The target is the RCK C-terminal domain of BPP1579, an uncharacterized transporter from Bordetella parapertussis: PNVDDAGLTAFHPFDLRAYRVENPESIGKTVQQFRTRFPQYQVVNVERGDQLLGPSAETVLQQGDVVALGGRLEEMTANMGMLGPE

The starting binder is an antibody Fv, with heavy chain (HC) and light chain (LC) variable domains: VH: EVQLVESGGGLVKPGGSLRLSCAASGFTFSSHSMHWVRQTPEKRLEWVATITDNGDTTYFPDSVKGRFTISRDNAKNSLYLQMNSLRAEDTAVYYCARRQVILGGEPLGGFDVWGQGTTVTVSS VL: DIVMTQTPLSLSVTPGQPASISCKSSQRLDYTPYLDYLNWYLQKPGQSPQLLIYYASRRASGVPDRFSGSGSGTDFTLKISRVEAEDVGVYYCMQEFQLPRTFGGGTKVEIK

The predicted pose of the binder on its target:
């Protein structure tokens, strides 16, 4: 099924990627601050150690957190280093 | 070849102690959280311990908390489970397991490598 | 603790026919509809468990495409499109949404 030019079709794949937080510009920022800076992504979850913290706006990202992000495939490949290495 | 090998199981009386070891090879051990999972004689699977990749944080279910301790030596690629105050219900095959990590941005989960298990029997 | 309920307890399948296994959790295993923290394992006779499916629908490395996982929230299904002799064993679901991680009780699959 196809939709308009807004890219909301089954053929605009939604990609899910995970990143470890190691970029100094992201450490200490909240999930809400990340969303504001990168509105093209959905924060799906934040994992710290072996616990899931969820995508709460107030969560403060720490070095070593693993963030699961969703977004359009082309957007995911464009900004791969924003949190840290994959 | 990625491999986990458990050792240290045996027969022990209630109230006793036993230390299990797990030797890891074929992968970067220090990059993975490591886990112990046991399988009872009734074939039920129970998670019993987790340790984070750097060893700083451990987790246990209430059934073993305070009696079991998990540790790792990343220089030796080794994982340990110290079991104290053992009870009959601790009788099981004990597996060490590796949780998948992020690879090339792919969000990975689940226990993708298991050892062959070591048997612990707690009996009078 | 999150209770994982598997049905059926056992399943006898003619070779080449499909099989379907249900796993239900006592609470949701997701924060968003994109990721459910539900895994499937197979334990073949005399072997350790092996990972088949993670995050409800993603096949682990080396797992044949006749295995597929589906479902979301609290209701999950593992399907085998054409059962082969090597698929015999006990299938377990596991959640890792919340500690303690908990497993279902298992579903034994046999060839008849």
């Amino acid at each position: 099924p196809n939709v308009d030019d807004a890219g909301l079709t089954a053929f605009h794949p939604f990609d899910l990627r995970a990143y470890r937080v190691e970029n100094p510009e992201s450490i200490g920022k909240t999930v809400q601050q990340f969303r504001t800076r990168f509105p093209q992504y959905q924060v799906v979850n934040v994992e710290r150690g072996d616990q899931l913290l969820g995508p709460s706006a107030e969560t403060v990202l720490q070095q070593g957190d693993v963030v699961a992000l969703g977004g359009r495939l082309e957007e995911m490949t464009a900004n791969m280093g924003m949190l840290g290495p994959e | 070849e990625v491999q986990l090998v458990e050792s240290g199981g045996g027969l022990v009386k209630p109230g006793g102690s036993l230390r299990l070891s797990c030797a890891a090879s074929g992968f970067t051990f220090s990059s993975h959280s490591m886990h112990w999972v046991r399988q009872t004689p009734e074939k039920r699977l129970e998670w019993v311990a987790t340790i984070t990749d750097n060893g700083d944080t451990t987790y246990f279910p209430d059934s073993v908390k305070g009696r079991f301790t998990i540790s790792r030596d990343n220089a030796k690629n080794s994982l340990y489970l110290q079991m104290n105050s053992l009870r009959a219900e601790d009788t099981a095959v004990y597996y060490c397991a590796r949780r998948q990590v992020i690879l090339g941005g792919e969000p990975l989960g689940g226990f993708d490598v298991w050892g062959q298990g070591t048997t612990v029997t707690v009996s009078s | 603790d999150i209770v994982m309920t598997q049905t059926p307890l056992s399943l006898s399948v003619t070779p080449g026919q499909p099989a379907s296994i249900s796993c239900k959790s006592s609470q949701r295993l997701d924060y968003t509809p994109y990721l459910d923290y539900l895994n499937w394992y197979l334990q073949k006779p005399g072997q350790s468990p092996q990972l088949l499916i993670y995050y409800a629908s993603r096949r682990a490395s080396g797992v044949p495409d006749r295995f597929s996982g589906s479902g979301s929230g609290t209701d999950f299904t593992l399907k085998i499109s054409r059962v082969e002799a090597e698929d015999v064993g006990v299938y377990y679901c596991m959640q890792e949404f919340q500690l303690p991680r908990t497993f279902g009780g298992g579903t034994k699959v046999e060839i008849k």

The site lies across several target strands and their adjoining loops. Residues are numbered sequentially along each chain, not by an antibody scheme. CDR-H3 runs beside target L16 to Y19, while CDR-L1 covers target F14, L16, Q42, V44, N45, L52, G54 and P55. CDR-H2 meets the target loop around G49 and D50, and salt bridges join HC R99 to target E47 and LC R101 to target D50.

All structures and effects on binding here are computational predictions, not measurements. Each mutant is built on and compared with the template, meaning the best design so far.

The first mutant, LC T32N, is predicted to be beneficial. Threonine at this CDR-L1 position rests against target V44. Asparagine keeps that contact and adds a hydrogen bond to the V44 backbone, probably because its amide reaches farther than the threonine hydroxyl. Elsewhere, HC S33 gains a hydrogen bond to target D50. This mutant becomes the template.

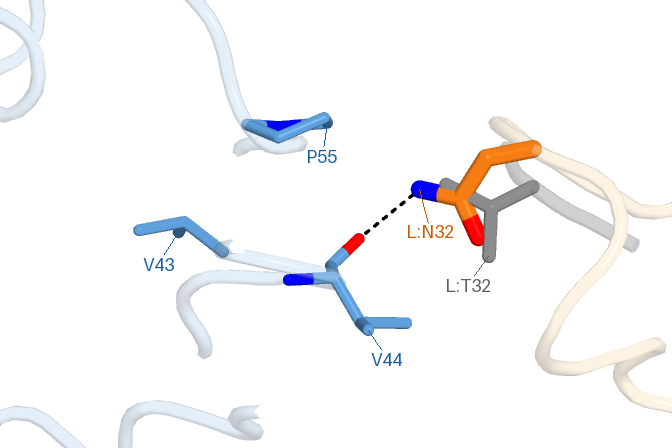
LC T32N beside target V43, V44 and P55, with the old side chain in gray, the new one in orange and target residues in blue. Each close-up shows one of several predicted models, with close polar atoms joined by dashes; the discussion ignores those that don't recur across predictions.

With LC Y34D, predicted affinity is lower. The CDR-L1 tyrosine lies against target F14, Q42 and V44, whereas aspartate finds no lasting contact and the binder sits differently. A short, charged side chain seems a poor match for this largely nonpolar patch, and the tyrosine stays.

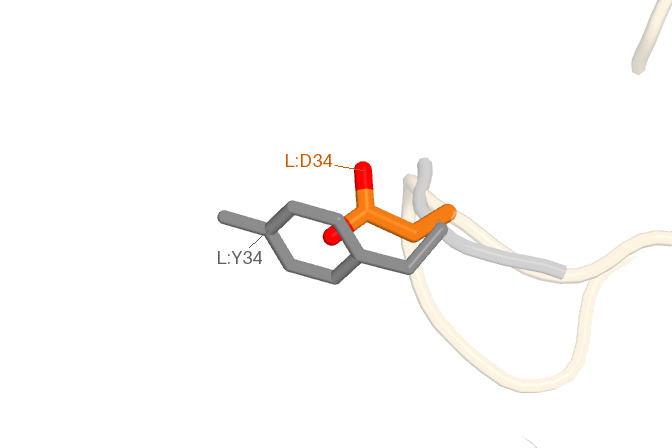
LC Y34D, with the template superposed on the mutant.

LC R101N, in CDR-L3, is predicted to be strongly deleterious. Arginine forms the salt bridge to target D50, and with asparagine the binder cannot be placed reliably. Being shorter and uncharged, asparagine presumably cannot stand in as a partner for the carboxylate. The template is unchanged.

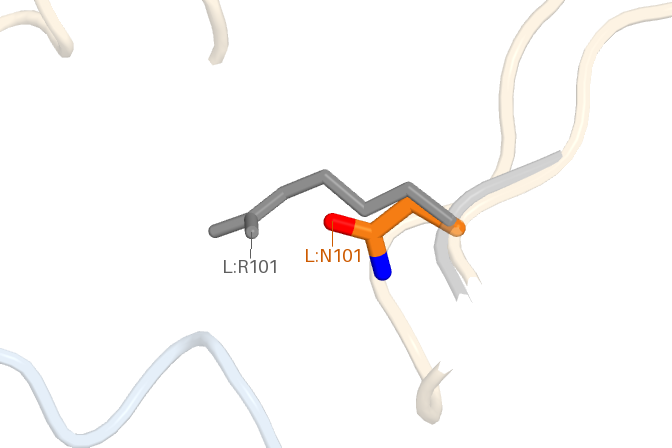
LC R101N, shown in an overlay of template and mutant.

Predicted binding is greatly reduced by LC Y37L. This CDR-L1 tyrosine hydrogen-bonds to target N45 and presses against both N45 and L52. Leucine remains hydrophobic but has neither the ring nor the hydroxyl, and the modelled complex becomes uncertain. Either loss could be responsible, and the substitution is dropped.

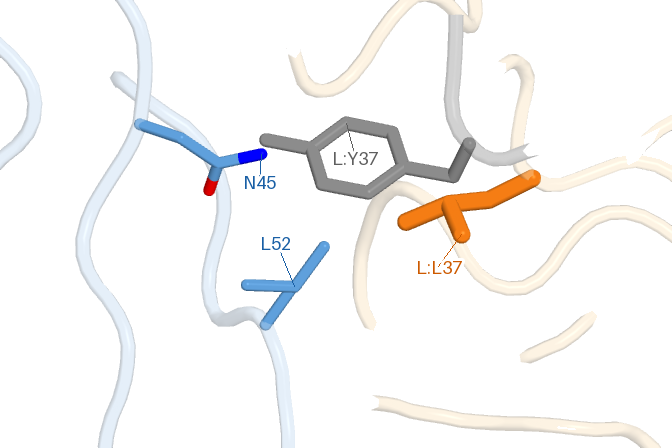
LC Y37L with target N45 and L52.

HC G105Q gives a much lower predicted affinity and is also set aside. The CDR-H3 glycine makes a main-chain hydrogen bond with the backbone of target A18, while the mutant has no dependable binding mode. Glycine allows close approach and unusual backbone angles, so a side chain here may crowd or distort the pairing.

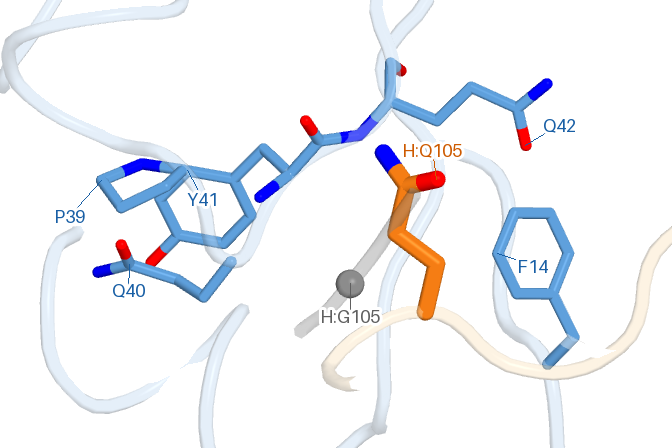
HC G105Q with target F14, P39, Q40, Y41 and Q42, the template superposed on the mutant.

HC L108F, also in CDR-H3, is predicted to be deleterious. Leucine has no stable contact, whereas phenylalanine reaches target A18, E47 and V66. HC L103 also meets target V66, HC G104 pairs with the backbone of target A18, and LC P33 touches target P1. However, HC I102 loses target A18 and V66, and HC S33 loses its bond to target D50. The ring appears to displace existing packing, so new contacts need not mean a better interface. Leucine is retained.

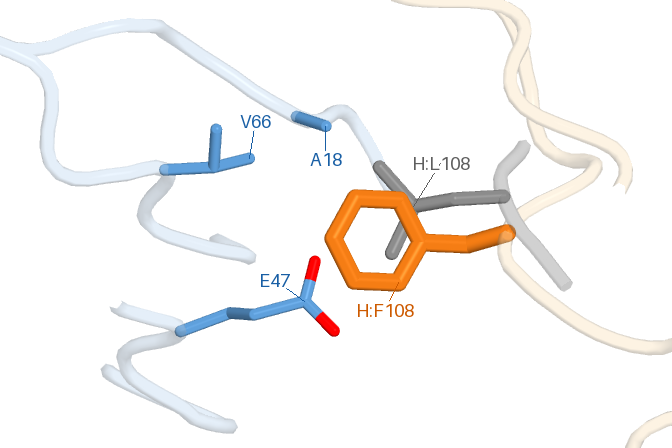
HC L108F with target A18, E47 and V66.

With LC Y31F, predicted binding is improved. Both rings lie against target N45, L52, G54 and P55. The tyrosine's hydrogen bond to the target L52 backbone, present at the start, is already absent in the template, so removing the hydroxyl may spare the cost of burying an unpaired polar group. The bond from HC S33 to target D50 is lost. The template now carries LC F31 and N32.

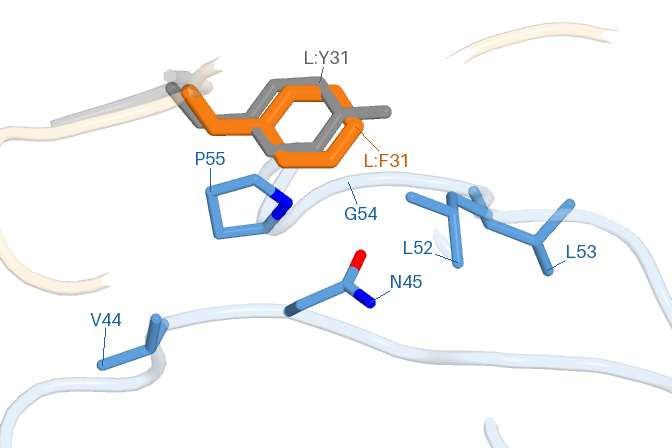
LC Y31F among target V44, N45, L52, L53, G54 and P55.

HC R99H sharply lowers predicted affinity. The CDR-H3 arginine pairs with target E47, and the histidine mutant settles into no convincing complex. Histidine is shorter and mostly neutral at physiological pH, which probably rules out the same salt bridge. Arginine stays.

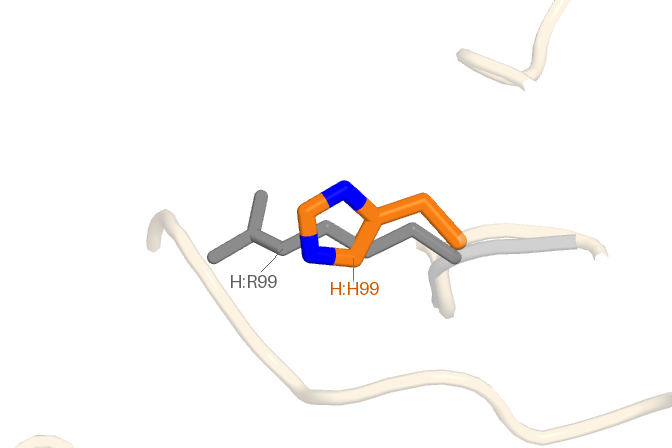
HC R99H, with the template laid over the mutant.

LC R101N, now made on the template containing LC F31, is again predicted to be strongly deleterious and is discarded. Without the arginine that pairs with target D50, the binder's placement is once more uncertain. The gain in CDR-L1 apparently cannot compensate.

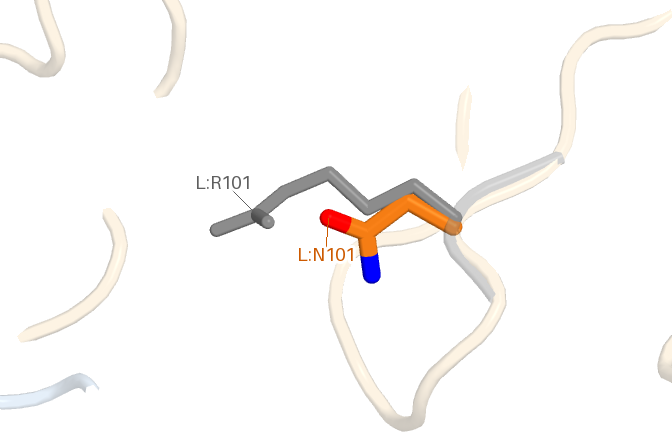
LC R101N in the LC F31 background, with template and mutant superposed.

For LC F97Q, in CDR-L3, predicted binding is greatly reduced. Phenylalanine only grazes target L52, yet glutamine leaves no trustworthy model of the complex. So light a contact does not explain the result, although the ring may help support the neighboring loops. The template keeps phenylalanine.

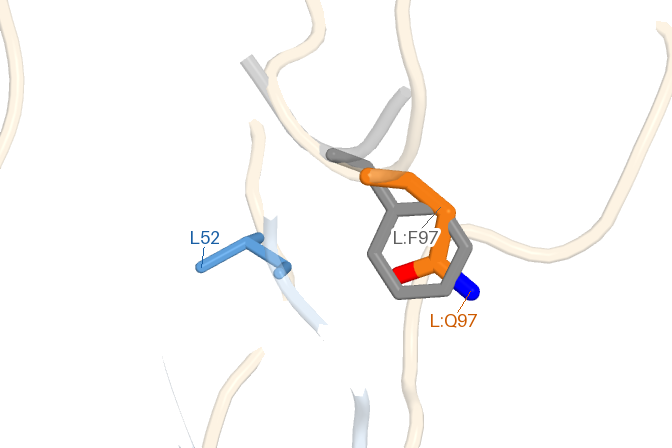
LC F97Q beside target L52.

LC L35V is predicted to be neutral. Valine touches target L16 and V44 just as leucine does, suggesting that a smaller aliphatic group suffices at this CDR-L1 position. Meanwhile HC V101 meets target E47, and HC I102 trades target V66 for R20 and E86. With no net gain, the substitution is not carried forward.

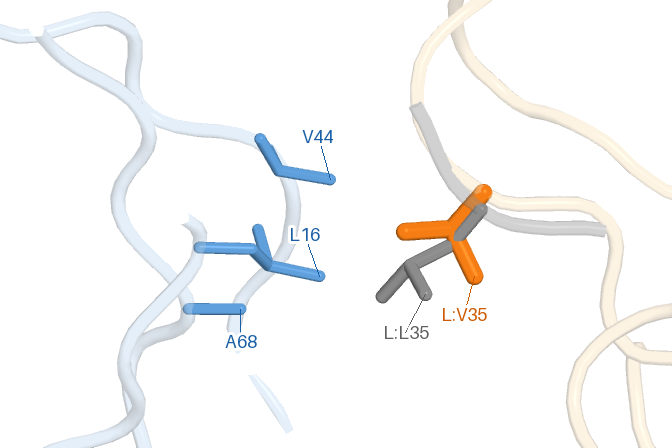
LC L35V with target L16, V44 and A68.

Predicted affinity is far lower with LC N32L. Asparagine contacts target V44 and hydrogen-bonds to its backbone, whereas the leucine mutant cannot be positioned with any assurance. Leucine is similar in size but its side chain cannot form that bond, which suggests that the polar amide is what matters. Asparagine remains.

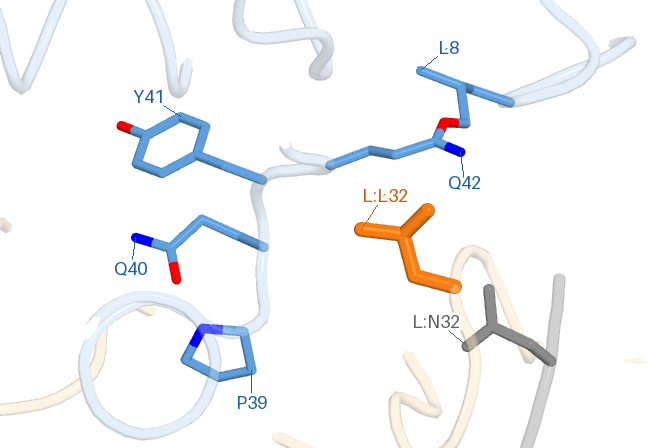
LC N32L with target L8, P39, Q40, Y41 and Q42, the template overlaid on the mutant.

HC T50H, in CDR-H2, leaves predicted binding essentially unchanged. Threonine touches and hydrogen-bonds to target D50; histidine still touches it but bonds to the backbone of target G49. Target D50 loses its contact with HC Y59 and its salt bridge with LC R101, while gaining hydrogen bonds from HC S33 and H35 and a salt bridge with HC R99. The exchanges seem to cancel, and the template stands.

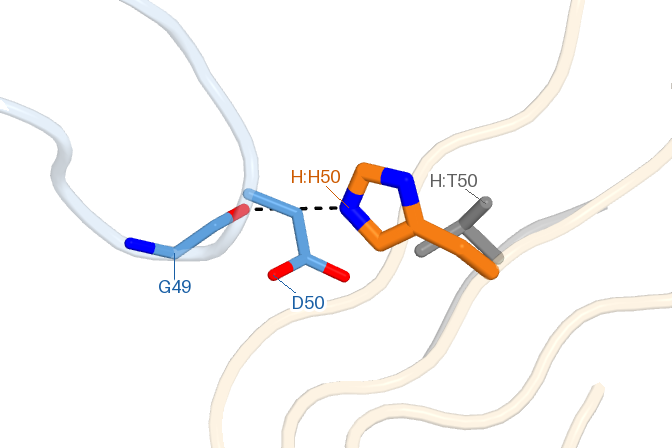
HC T50H with target G49 and D50.

HC E106R is predicted to be slightly beneficial. Neither side chain at this CDR-H3 position holds a steady contact, so direct interactions do not explain the gain. The target has more acidic than basic residues, making longer-range electrostatics one possible cause. This mutant becomes the template.

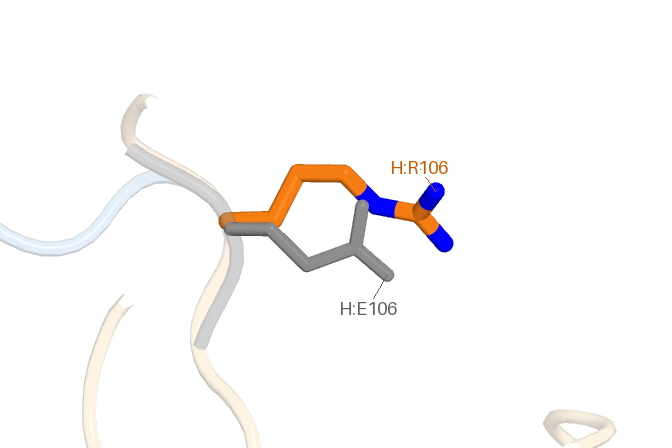
HC E106R in close-up.

LC Y34L greatly reduces predicted binding and is not kept. Tyrosine spans target F14, Q42 and V44, and with leucine the binding mode is poorly defined. Taken with the aspartate mutant, this suggests that the patch favors a broad aromatic side chain and that hydrophobicity alone is not enough.

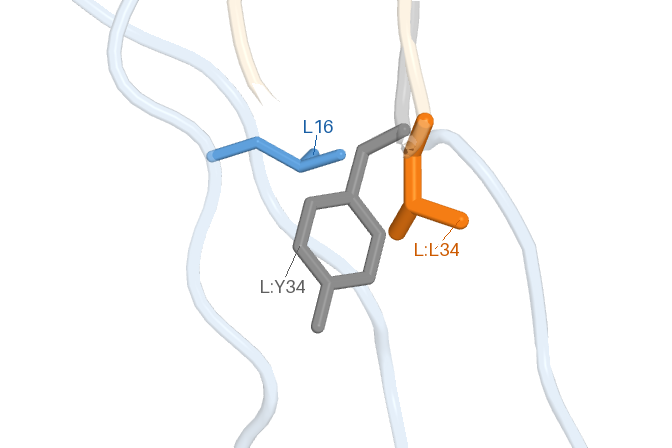
LC Y34L with target L16, the template superposed on the mutant.

HC D53R, in CDR-H2, is predicted to be strongly deleterious. The aspartate has no persistent target contact, yet the mutant yields no reliable complex, so the contacts offer no explanation. An effect on loop shape is possible. Added positive charge is evidently not favored everywhere, and aspartate stays.

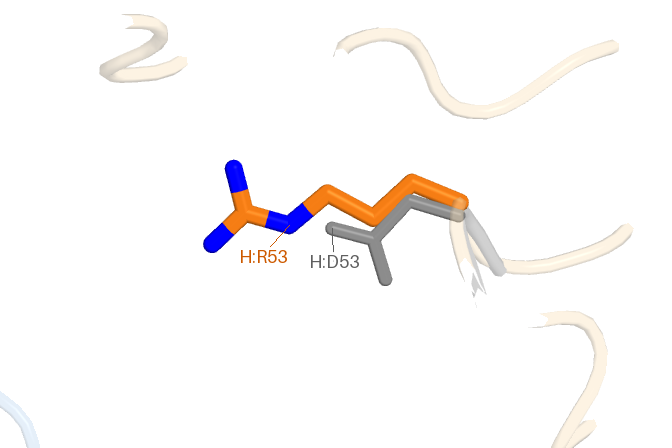
HC D53R, shown with template and mutant overlaid.

With LC L35I, predicted affinity is about the same. Isoleucine preserves the contacts with target L16 and V44, as valine does. Near the target's N-terminus, the LC P33 backbone and LC D36 gain hydrogen bonds to target N2, and LC Y34 reaches target V3. These bring no clear advantage, so leucine is retained.

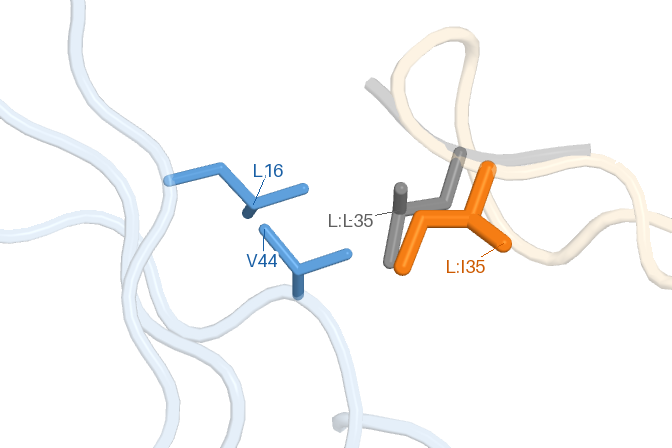
LC L35I with target L16 and V44.

LC N32T, a return to the starting residue, is predicted to be deleterious. Threonine still touches target V44 but lacks the hydrogen bond to its backbone. HC Y59 gains packing and a hydrogen bond at target G49, and HC R99 a salt bridge to target D50, without making up the difference. This supports a role for the asparagine's bond, and LC N32 is kept.

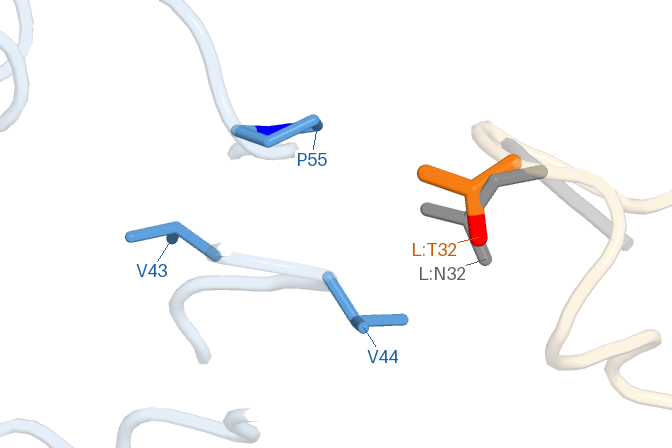
LC N32T beside target V43, V44 and P55.

HC G104E is predicted to be neutral. This CDR-H3 glycine only brushes target E86, while glutamate contacts target P1. HC R106 now meets target V3 and LC R58 forms a salt bridge with target D5, but HC Y59 loses target Q51. Contacts with a possibly mobile chain end may be worth little. The substitution is not adopted.

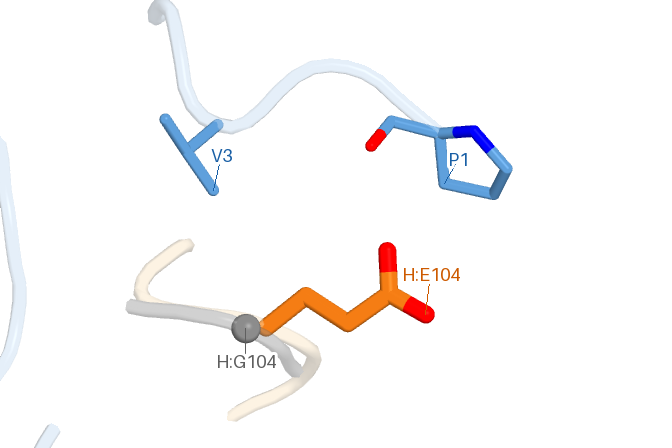
HC G104E with target P1 and V3.

The best design overall combines LC T32N, LC Y31F and HC E106R. Its predicted binding is greatly improved over the start, and its interface is modelled with moderate confidence.

Its sequence is: VH: EVQLVESGGGLVKPGGSLRLSCAASGFTFSSHSMHWVRQTPEKRLEWVATITDNGDTTYFPDSVKGRFTISRDNAKNSLYLQMNSLRAEDTAVYYCARRQVILGGRPLGGFDVWGQGTTVTVSS VL: DIVMTQTPLSLSVTPGQPASISCKSSQRLDFNPYLDYLNWYLQKPGQSPQLLIYYASRRASGVPDRFSGSGSGTDFTLKISRVEAEDVGVYYCMQEFQLPRTFGGGTKVEIK

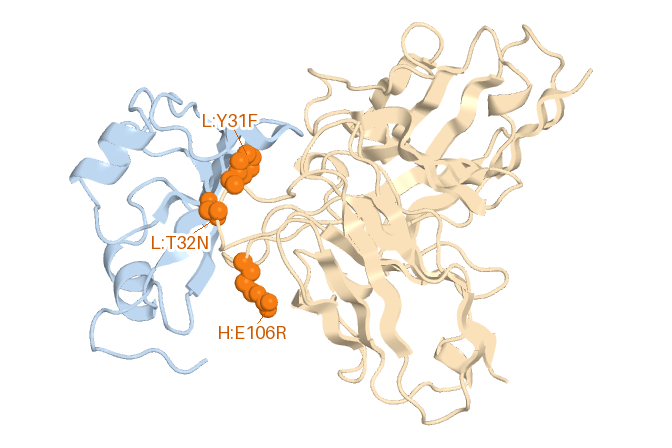
The final complex, with the target in pale blue, the binder in pale orange and the side chains of LC F31, LC N32 and HC R106 as orange spheres.

Against this target, the predictions favor a CDR-L1 that combines aromatic packing with well-placed hydrogen bonds. They prefer phenylalanine at LC 31 against target N45, L52, G54 and P55, and asparagine at LC 32 to reach the backbone of target V44. Tyrosine is favored at LC 34, over target F14, Q42 and V44, and at LC 37, beside target N45 and L52. LC 35 is more forgiving, accepting leucine, valine or isoleucine against target L16 and V44.

Elsewhere, the predictions favor arginines at HC 99 and LC 101 to pair with target E47 and D50, and glycine at HC 105, where the backbone meets target A18. Arginine at HC 106 offers a small extra predicted benefit.

They argue against shortening the salt-bridging arginines, replacing the contacting tyrosines with leucine, or adding a ring at HC 108 where HC I102 already covers target A18 and V66. LC F97 and HC D53 are best kept despite having little or no target contact, and extra contacts with the target's N-terminus bring no predicted gain. The clearest predicted improvements come from small adjustments to polar groups on side chains that already sit against the target.